# Changing side chains on a minibinder for a Massilia DUF4240 protein

The surface covered in this design run was a mostly helical patch on the DUF4240 domain-containing protein from Massilia, formed by the end of the chain shown and a short stretch near its middle. The binder was a 64-residue miniprotein with three helices.

Target sequence: MDVSSFWHILAVSRAAAGADPATHIRVLREQLMALAPAEIVEFDRIFREHMARAYDWNLWGAAYVIGGGCSDDGFTDFRAWLVSKGQEVFESALRDPDSLADVLADKDGDAQFEEFAYAASQAWEQKLGKSAHDFPGDTPTASSELTGEPWNEDEHELAARYPRLWAFSGA

Starting binder: MRRPRTRAERRAALRIYREAQERARNGEDYETARAFLIEALRDEGLDGYIPNAALALEVFFERR

Structure prediction before any mutation:
Amino acid sequence: MDVSSFWHILAVSRAAAGADPATHIRVLREQLMALAPAEIVEFDRIFREHMARAYDWNLWGAAYVIGGGCSDDGFTDFRAWLVSKGQEVFESALRDPDSLADVLADKDGDAQFEEFAYAASQAWEQKLGKSAHDFPGDTPTASSELTGEPWNEDEHELAARYPRLWAFSGA
Amino acid sequence: MRRPRTRAERRAALRIYREAQERARNGEDYETARAFLIEALRDEGLDGYIPNAALALEVFFERR
Repeated sequence: MDVSSFWHILAVSRAAAGADPATHIRVLREQLMALAPAEIVEFDRIFREHMARAYDWNLWGAAYVIGGGCSDDGFTDFRAWLVSKGQEVFESALRDPDSLADVLADKDGDAQFEEFAYAASQAWEQKLGKSAHDFPGDTPTASSELTGEPWNEDEHELAARYPRLWAFSGA
Repeated sequence: MRRPRTRAERRAALRIYREAQERARNGEDYETARAFLIEALRDEGLDGYIPNAALALEVFFERR
């Protein structure tokens, strides 16, 4: 599986889902169940690479503004949501997180999609009749460092970095 | 608990903020642009957006 095929799978499930997160996961899982087990593992590896690319202070600040706060776990779920929005949205947000003001919809809520992060491992487990302990794709890693410029919870700093998201979020 | 904001409301608030910002770029002073922003948001029933939109406009003026 290559990166182009990865994004194609996500585009198909997103198009089928419309506005419904449950349908998004169900269709994605059906697509992954149709793959060879090694391709499911490779899909998860590519997903985790994109999660790591998004581990960035500037994106965390955007998630903080959208949600009125964002924990470490919330930022993990935000990054999964961001990948689920597709390649164009993902790459635009990496360049300029305030661009998310153009794509957020009511259904996105706090822009968190935890279930998306488990789709590949769950499909693999179901296809093979195995447990999460057996999934070969989850390799422990050393602590990674955030990229980008740290922020603080100062309203003026956040409004300066994310003026459209800030104005868009309301009080 | 605050009511969920609709896409239409968010788009309208962003449009009004962008208009206030454009008025500032065209030489309108801060107090006049701020008064426009607040009144335009109220006229469309978007009062809940005033605190954040006003702060974004304030920061825009500080950095111009």

Every structure and every effect on binding described here was computed, not measured. Each step made one or more swaps in the parent sequence, meaning the best design up to that point, and was compared with it. All swaps were in the binder.

## Step 1: E58Q

This swap removed the charge from Glu58 in the binder's third helix. The starting design could not be placed reliably on the target, so the glutamate had no assignable partners. The change was predicted to be harmless but no help. Placement stayed uncertain, and the parent sequence was kept.

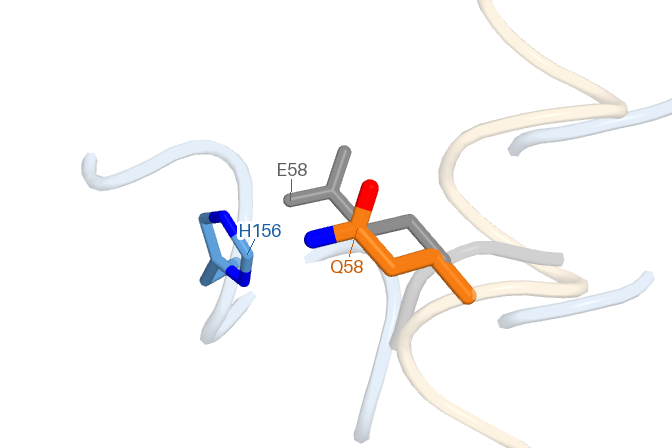
E58Q is shown near the target's His156, with the old side chain in gray, the new one in orange and target residues in blue. Throughout, dashed lines are the polar contacts of just the one model drawn; the text goes by what most predictions agree on, which may be fewer bonds.

## Step 2: A53F + E58L

Two third-helix residues with no known contacts, Ala53 and Glu58, became larger or less polar. Predicted affinity was lower, and the pair was dropped. The added hydrophobic surface had not produced a dependable binding position.

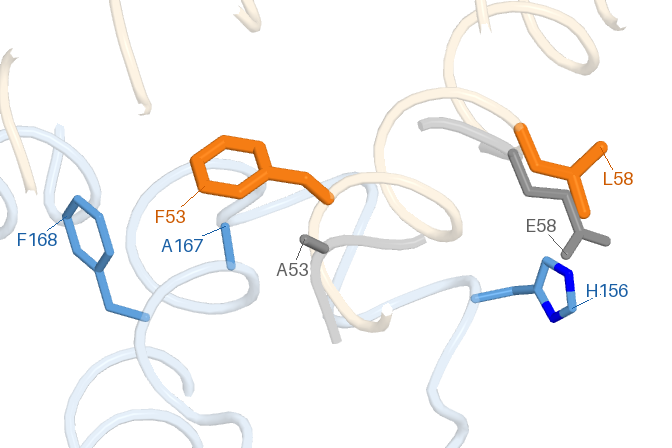
A53F + E58L is shown with the target's His156, Ala167 and Phe168.

## Step 3: T6I + Y17R

Thr6 in the opening loop became hydrophobic, and Tyr17 in the first helix became positively charged. Neither had established partners. The modelled interface deteriorated, and both swaps were discarded. With the orientation still unresolved, neither could be singled out.

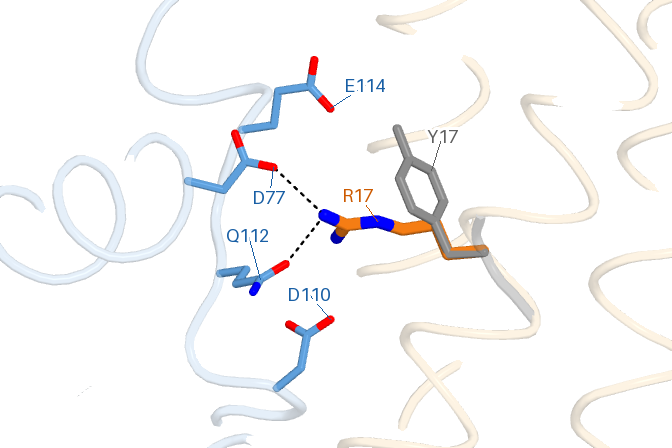
Y17R is shown with the target's Asp77, Asp110, Gln112 and Glu114, the old binder overlaid on the new pose.

## Step 4: R10Y

An aromatic ring replaced the long cationic side chain of Arg10, a first-helix residue whose contacts were undefined. The swap was predicted to be harmful and was rejected. No trustworthy arrangement emerged to explain why.

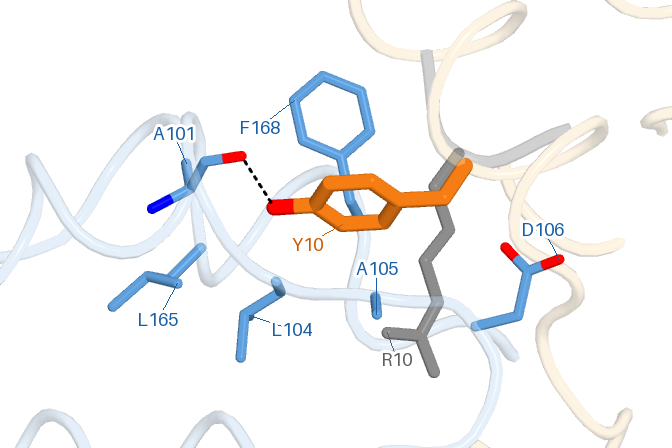
R10Y is shown with target residues including Leu104, Asp106 and Phe168.

## Step 5: L14Q + R63V

Leu14 in the first helix became polar, while Arg63 near the binder's end became hydrophobic. What either had touched was unclear. Predicted affinity fell, and the parent sequence stayed. This variant also lacked a credible placement.

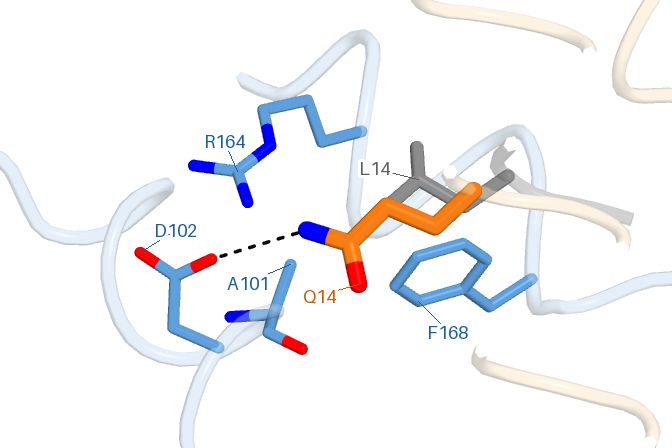
L14Q is shown with the target's Ala101, Asp102, Arg164 and Phe168.

## Step 6: P51I

Pro51, early in the third helix and without assignable contacts, became isoleucine. The modelled interface got worse, so proline was retained. Proline often suits the first turn of a helix, but the uncertain complex could not confirm that explanation.

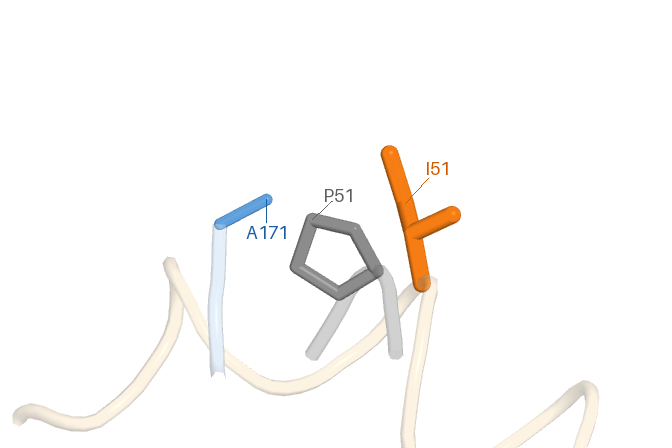
P51I is shown near the target's Ala171.

## Step 7: L55A

This swap trimmed third-helix Leu55, whose partners were unresolved, to a methyl group. It was predicted to be harmful and was not kept. Lost hydrophobic surface was a plausible cause, though the binder's position remained in doubt.

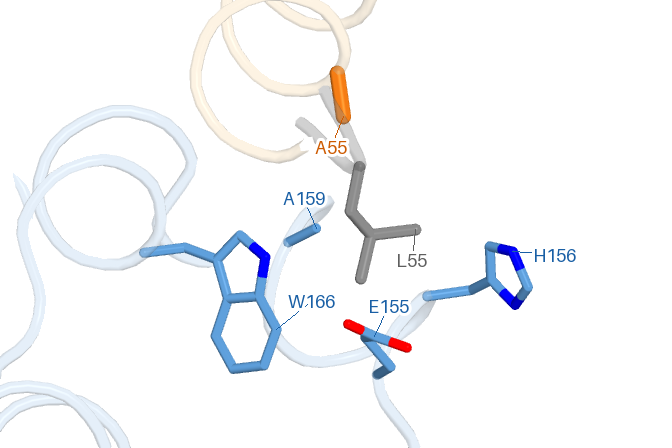
L55A is shown with the target's Glu155, His156, Ala159 and Trp166.

## Step 8: R7E + A13I

Two first-helix residues without defined contacts changed together: Arg7 reversed its charge, and Ala13 grew into a branched hydrophobic residue. The modelled interface improved greatly, and this variant became the parent sequence.

The binder now had a definite position. Glu7 lay against the target's Ala105, and Ile13 against its Phe168. Isoleucine can cover an aromatic ring more fully than alanine, which may have helped anchor the helix. Neither swap was tested alone, so the gain belonged to the pair.

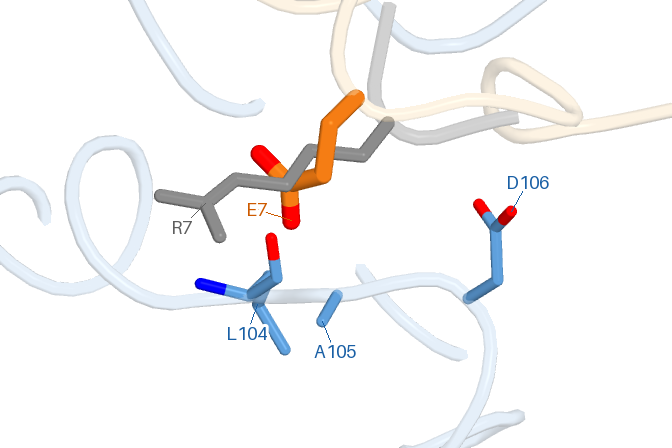
R7E is shown with the target's Leu104, Ala105 and Asp106.

## Step 9: R5K + Y49L

In the opening loop, Arg5 had grazed the target's Asp106. In the third helix, Tyr49 had rested on the target's Phe168, Ser169 and Gly170. Changing them to lysine and leucine made predicted affinity much lower, and both swaps were dropped.

Lys5 still brushed Asp106, but Leu49 reached only Phe168. The binder also lost Leu14's packing on Phe168, Thr6's backbone hydrogen bond to Asp106, and a backbone-to-backbone bond between Gly48 and the target's Ala171. Tyrosine's broad ring may have braced the target's tail, although the lysine could have contributed to the loss.

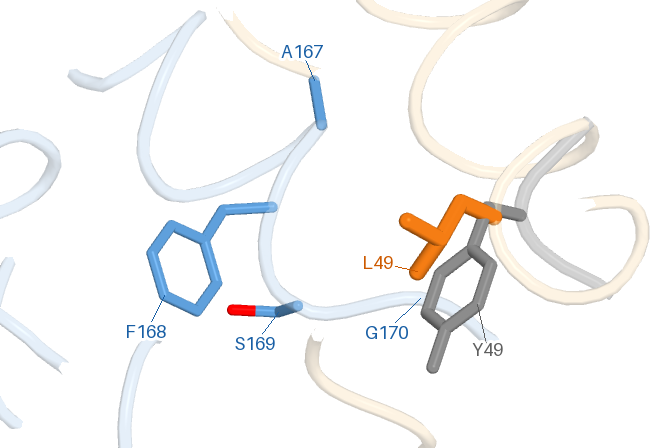
Y49L is shown with the target's Ala167, Phe168, Ser169 and Gly170.

## Step 10: L55V

Leu55 had nestled among the target's Glu155, His156, Ala159 and Trp166. Shortening it to valine was predicted to be harmful, so leucine stayed. Val55 touched only Glu155. Together with the alanine result in step 7, this suggested that the site needed leucine's reach as well as its hydrophobicity.

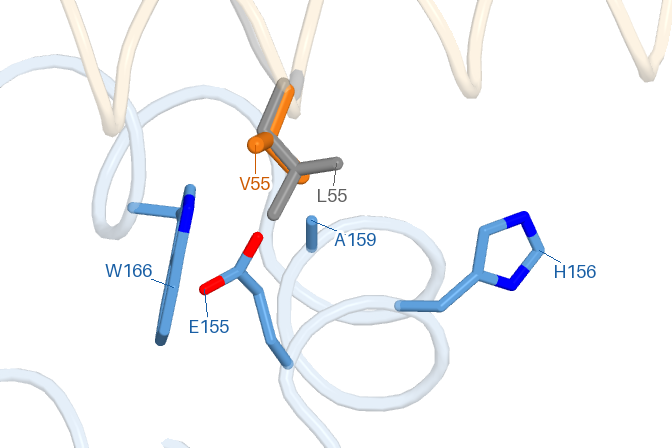
L55V is shown with the target's Glu155, His156, Ala159 and Trp166.

## Step 11: R5H + I13N

Histidine replaced Arg5, which had lightly touched the target's Asp106, and asparagine replaced Ile13, which had leaned on its Phe168. The modelled interface deteriorated sharply, and the variant was discarded.

The binder no longer settled into a reliable position. A polar amide would be a poor substitute for hydrocarbon against that ring, making Asn13 the likelier cause, though its effect was not isolated.

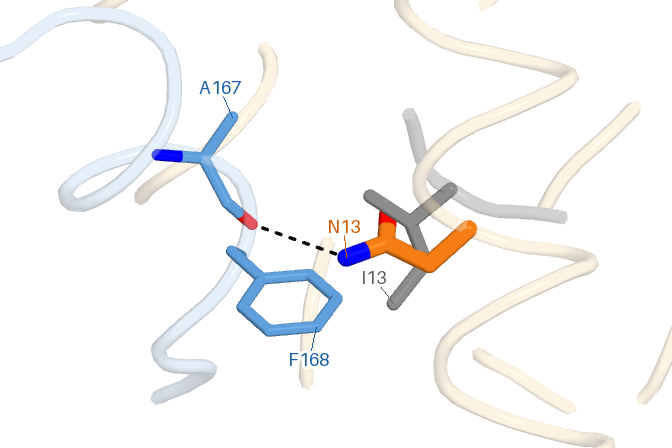
I13N is shown with the target's Ala167 and Phe168.

## Step 12: A53Q

Ala53 had sat against the target's Ala167. With glutamine there, predicted affinity dropped steeply, and the parent sequence was kept. The placement became uncertain again. Two alanines in contact leave little space and no side-chain hydrogen-bond partner, so glutamine was probably too long, too polar or both.

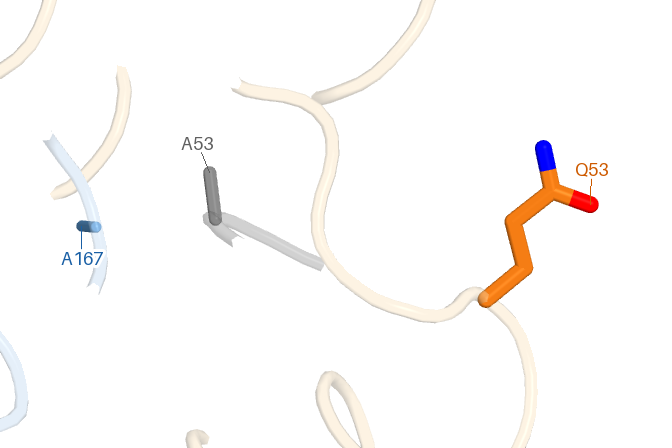
A53Q is shown with the target's Ala167, the variant overlaid on the earlier design's pose.

## Step 13: N52T + A56L

The binder's Asn52 had packed against the target's Trp166 and Ser169, hydrogen-bonded to their backbones, and bonded to Trp166 through its own backbone. One turn along, Ala56 had touched the target's Pro163. Threonine and leucine at these positions were predicted to be very harmful and were rejected.

No dependable binding position remained. Threonine may have been unable to reproduce the amide's bonds, or leucine may have crowded Pro163.

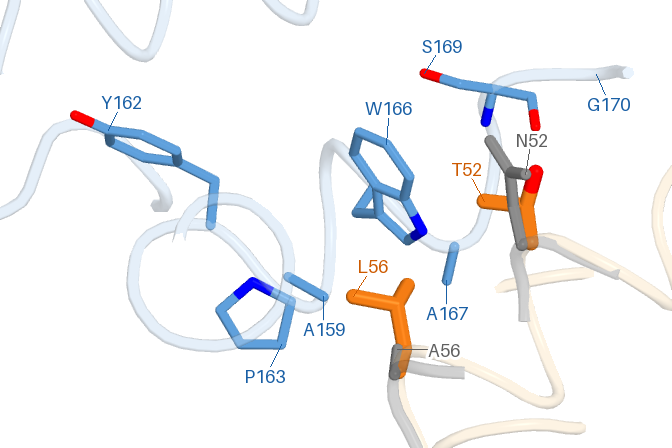
N52T + A56L is shown with target residues including Pro163, Trp166 and Ser169, the variant overlaid on the earlier design's pose.

## Step 14: A53V

The binder's Ala53, in contact with the target's Ala167, became valine. Predicted affinity was higher, and the swap entered the parent sequence.

Val53 kept that contact, while Ile13 and Asn52 now also packed on Ala167. The binder's front end shifted: Glu7 gained a backbone hydrogen bond to the target's Asp106 as Thr6 lost one, and Arg2 and Arg3 lost bonds to the target's Gly170 and Gly109, respectively. A modest nonpolar enlargement apparently suited this spot, unlike the longer glutamine or, less conclusively, the phenylalanine paired with E58L.

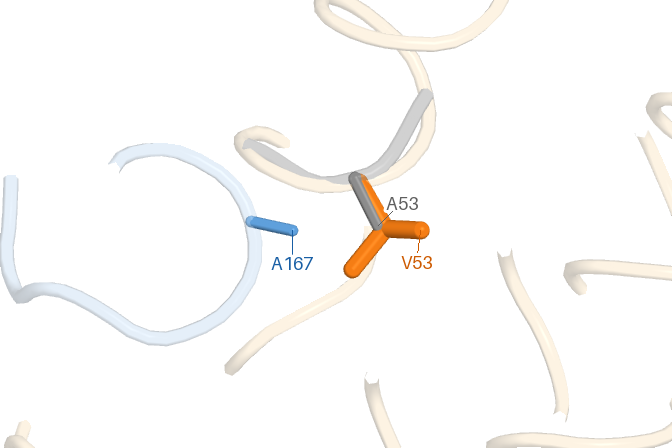
A53V is shown with the target's Ala167.

## Step 15: I13W + L14I

Ile13 had covered the target's Ala167 and Phe168, while Leu14 had met its Ala101, Arg164 and Phe168. Tryptophan and isoleucine in their places made the modelled interface far worse, and neither was kept.

The binder lost its defined placement even though both positions stayed hydrophobic. Shape probably mattered, through either the bulky indole or the branch moved closer to the backbone.

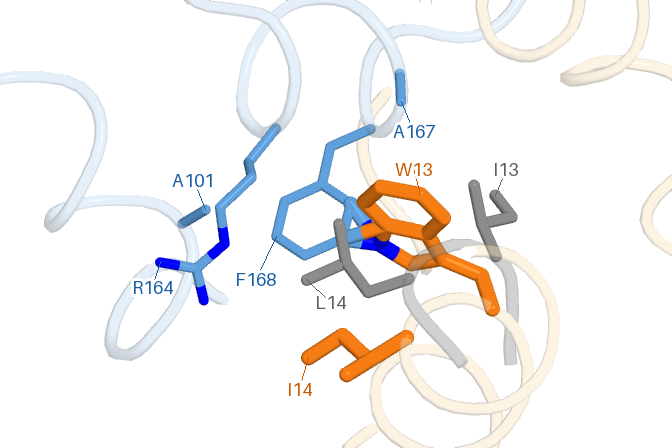
I13W + L14I is shown with the target's Ala101, Arg164, Ala167 and Phe168.

## Step 16: Y49R + R63F

Arginine replaced Tyr49, which had lain on the target's Phe168, and phenylalanine replaced Arg63, which had skimmed its Ala160. Predicted affinity was much lower, so the parent sequence stood.

Arg49 hydrogen-bonded to the backbones of the target's Phe168 and Ser169 instead of packing, and Phe63 only grazed its His156. The binder's Asn52 lost its backbone bond to Trp166. As in step 9, removing the tyrosine accompanied a large loss, suggesting that new polar bonds could not replace the ring, though both tests included a second swap.

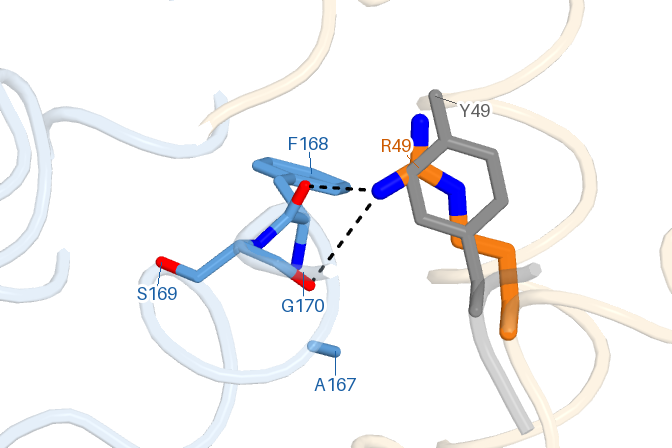
Y49R is shown with the target's Ala167, Phe168, Ser169 and Gly170.

## Step 17: R5A + A33V

Arg5, marginally in touch with the target's Asp106, was cut back to alanine. Ala33, a second-helix residue with no consistent target contact, became valine. The pair was predicted to be helpful and was carried forward.

Ala5 brushed Asp106 and Phe168, Val33 made no lasting contact, and the binder's Tyr49 gained packing against the target's Ala171. These small changes did not clearly explain the gain, which could have come from the loop or from packing within the binder.

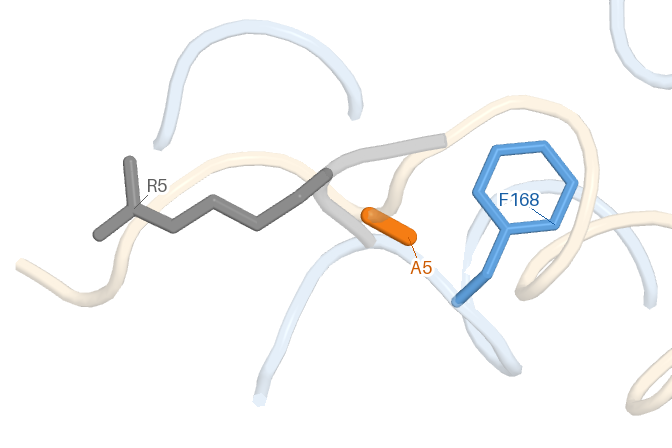
R5A is shown with the target's Phe168, the old binder overlaid on the new pose.

## Step 18: E31P + A56P

Prolines replaced second-helix Glu31, which had no persistent target partner, and Ala56, which had touched the target's Pro163. Predicted affinity was essentially unchanged, and the parent sequence was retained.

Pro31 likewise had no regular partner, while Pro56 reached both Pro163 and Trp166. The binder's Asn52 gained a hydrogen bond to the target's Gly170 backbone but lost its packing and backbone bond with Trp166, and Tyr49 let go of Ala171. Gains and losses may have cancelled.

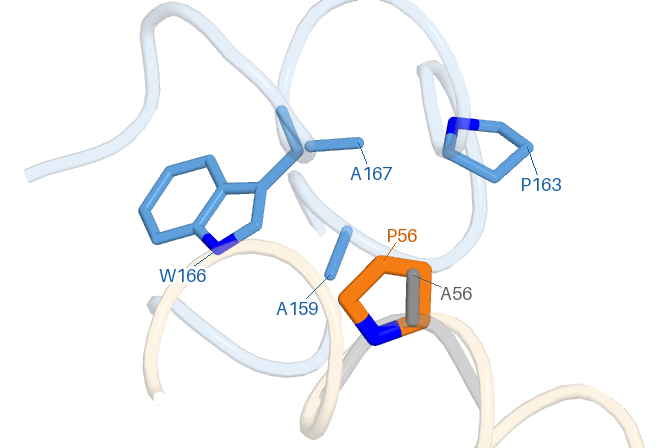
A56P is shown with the target's Ala159, Pro163, Trp166 and Ala167.

## Step 19: R3M + Y17I

Arg3 in the opening loop had just reached the target's Ala171, and Tyr17 had rested against its Pro163. With methionine and isoleucine there, the modelled interface deteriorated, and the pair was dropped.

Met3 held no steady contact, and Ile17 merely brushed the target's Ala167, although Asn52 gained a hydrogen bond to the target's Ser169 backbone. Aromatic rings pack well on proline, so losing that contact was a plausible cause. The tyrosine was never replaced alone, however.

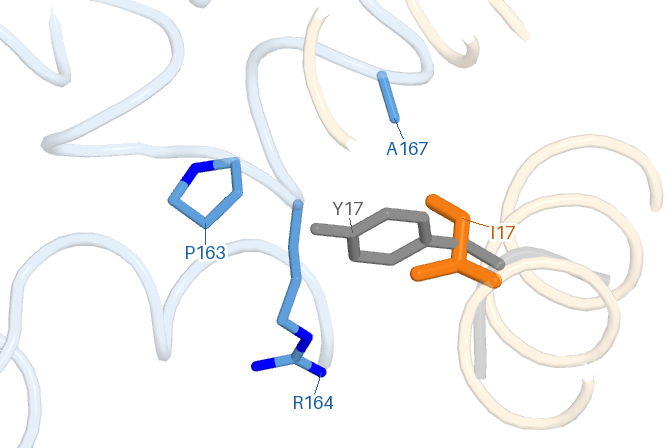
Y17I is shown with the target's Pro163, Arg164 and Ala167.

## What the predictions favor on this target

The best design came from step 17 and carried R5A + R7E + A13I + A33V + A53V. Its modelled interface was confidently placed and far better than the starting one.

Final binder: MRRPATEAERRAILRIYREAQERARNGEDYETVRAFLIEALRDEGLDGYIPNVALALEVFFERR

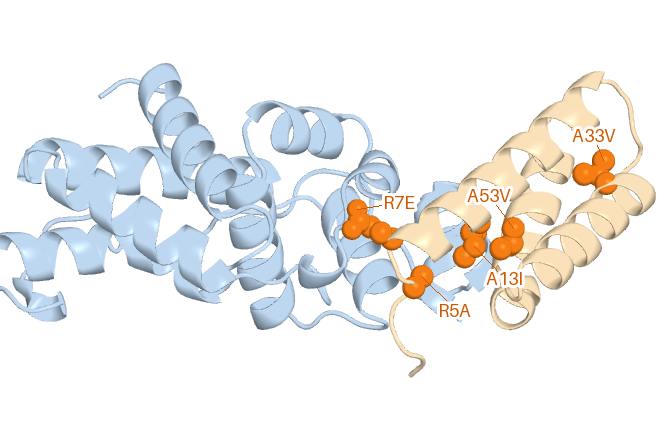
The final complex is shown with the target in pale blue, the binder in pale orange and side chains that differ from the start as orange spheres.

The predictions favored closely fitted nonpolar packing around the target's Ala167 and Phe168. The binder supplied medium-sized hydrophobic side chains at Ile13 and Leu14, a compact one at Val53, and an aromatic ring at Tyr49. Beside this core, the target's Pro163 was met by aromatic Tyr17 and small Ala56. Leu55 needed its length to reach the target's Ala159 and Trp166, and Val59 extended the packing to its His156 and Ala160.

Polar contacts bordered these surfaces. The binder's Asn52 hydrogen-bonded to the target's Trp166, and Glu62 to its His156. Arg10 formed a salt bridge with the target's Asp106, bonded to the Leu104 backbone and packed on Phe168, which may explain why tyrosine had fared worse there. Glu7 bonded to Asp106 through its backbone but brought a like charge close, so its acidity was not an established advantage.

The clearest things to avoid, judging by single swaps, were a shorter side chain at binder position 55, a long polar one at 53, and replacing Arg10 with tyrosine or Pro51 with isoleucine. Paired swaps also argued, less directly, against polar or very bulky residues at 13, removing the rings at 17 and 49, and replacing Asn52 while putting leucine at 56.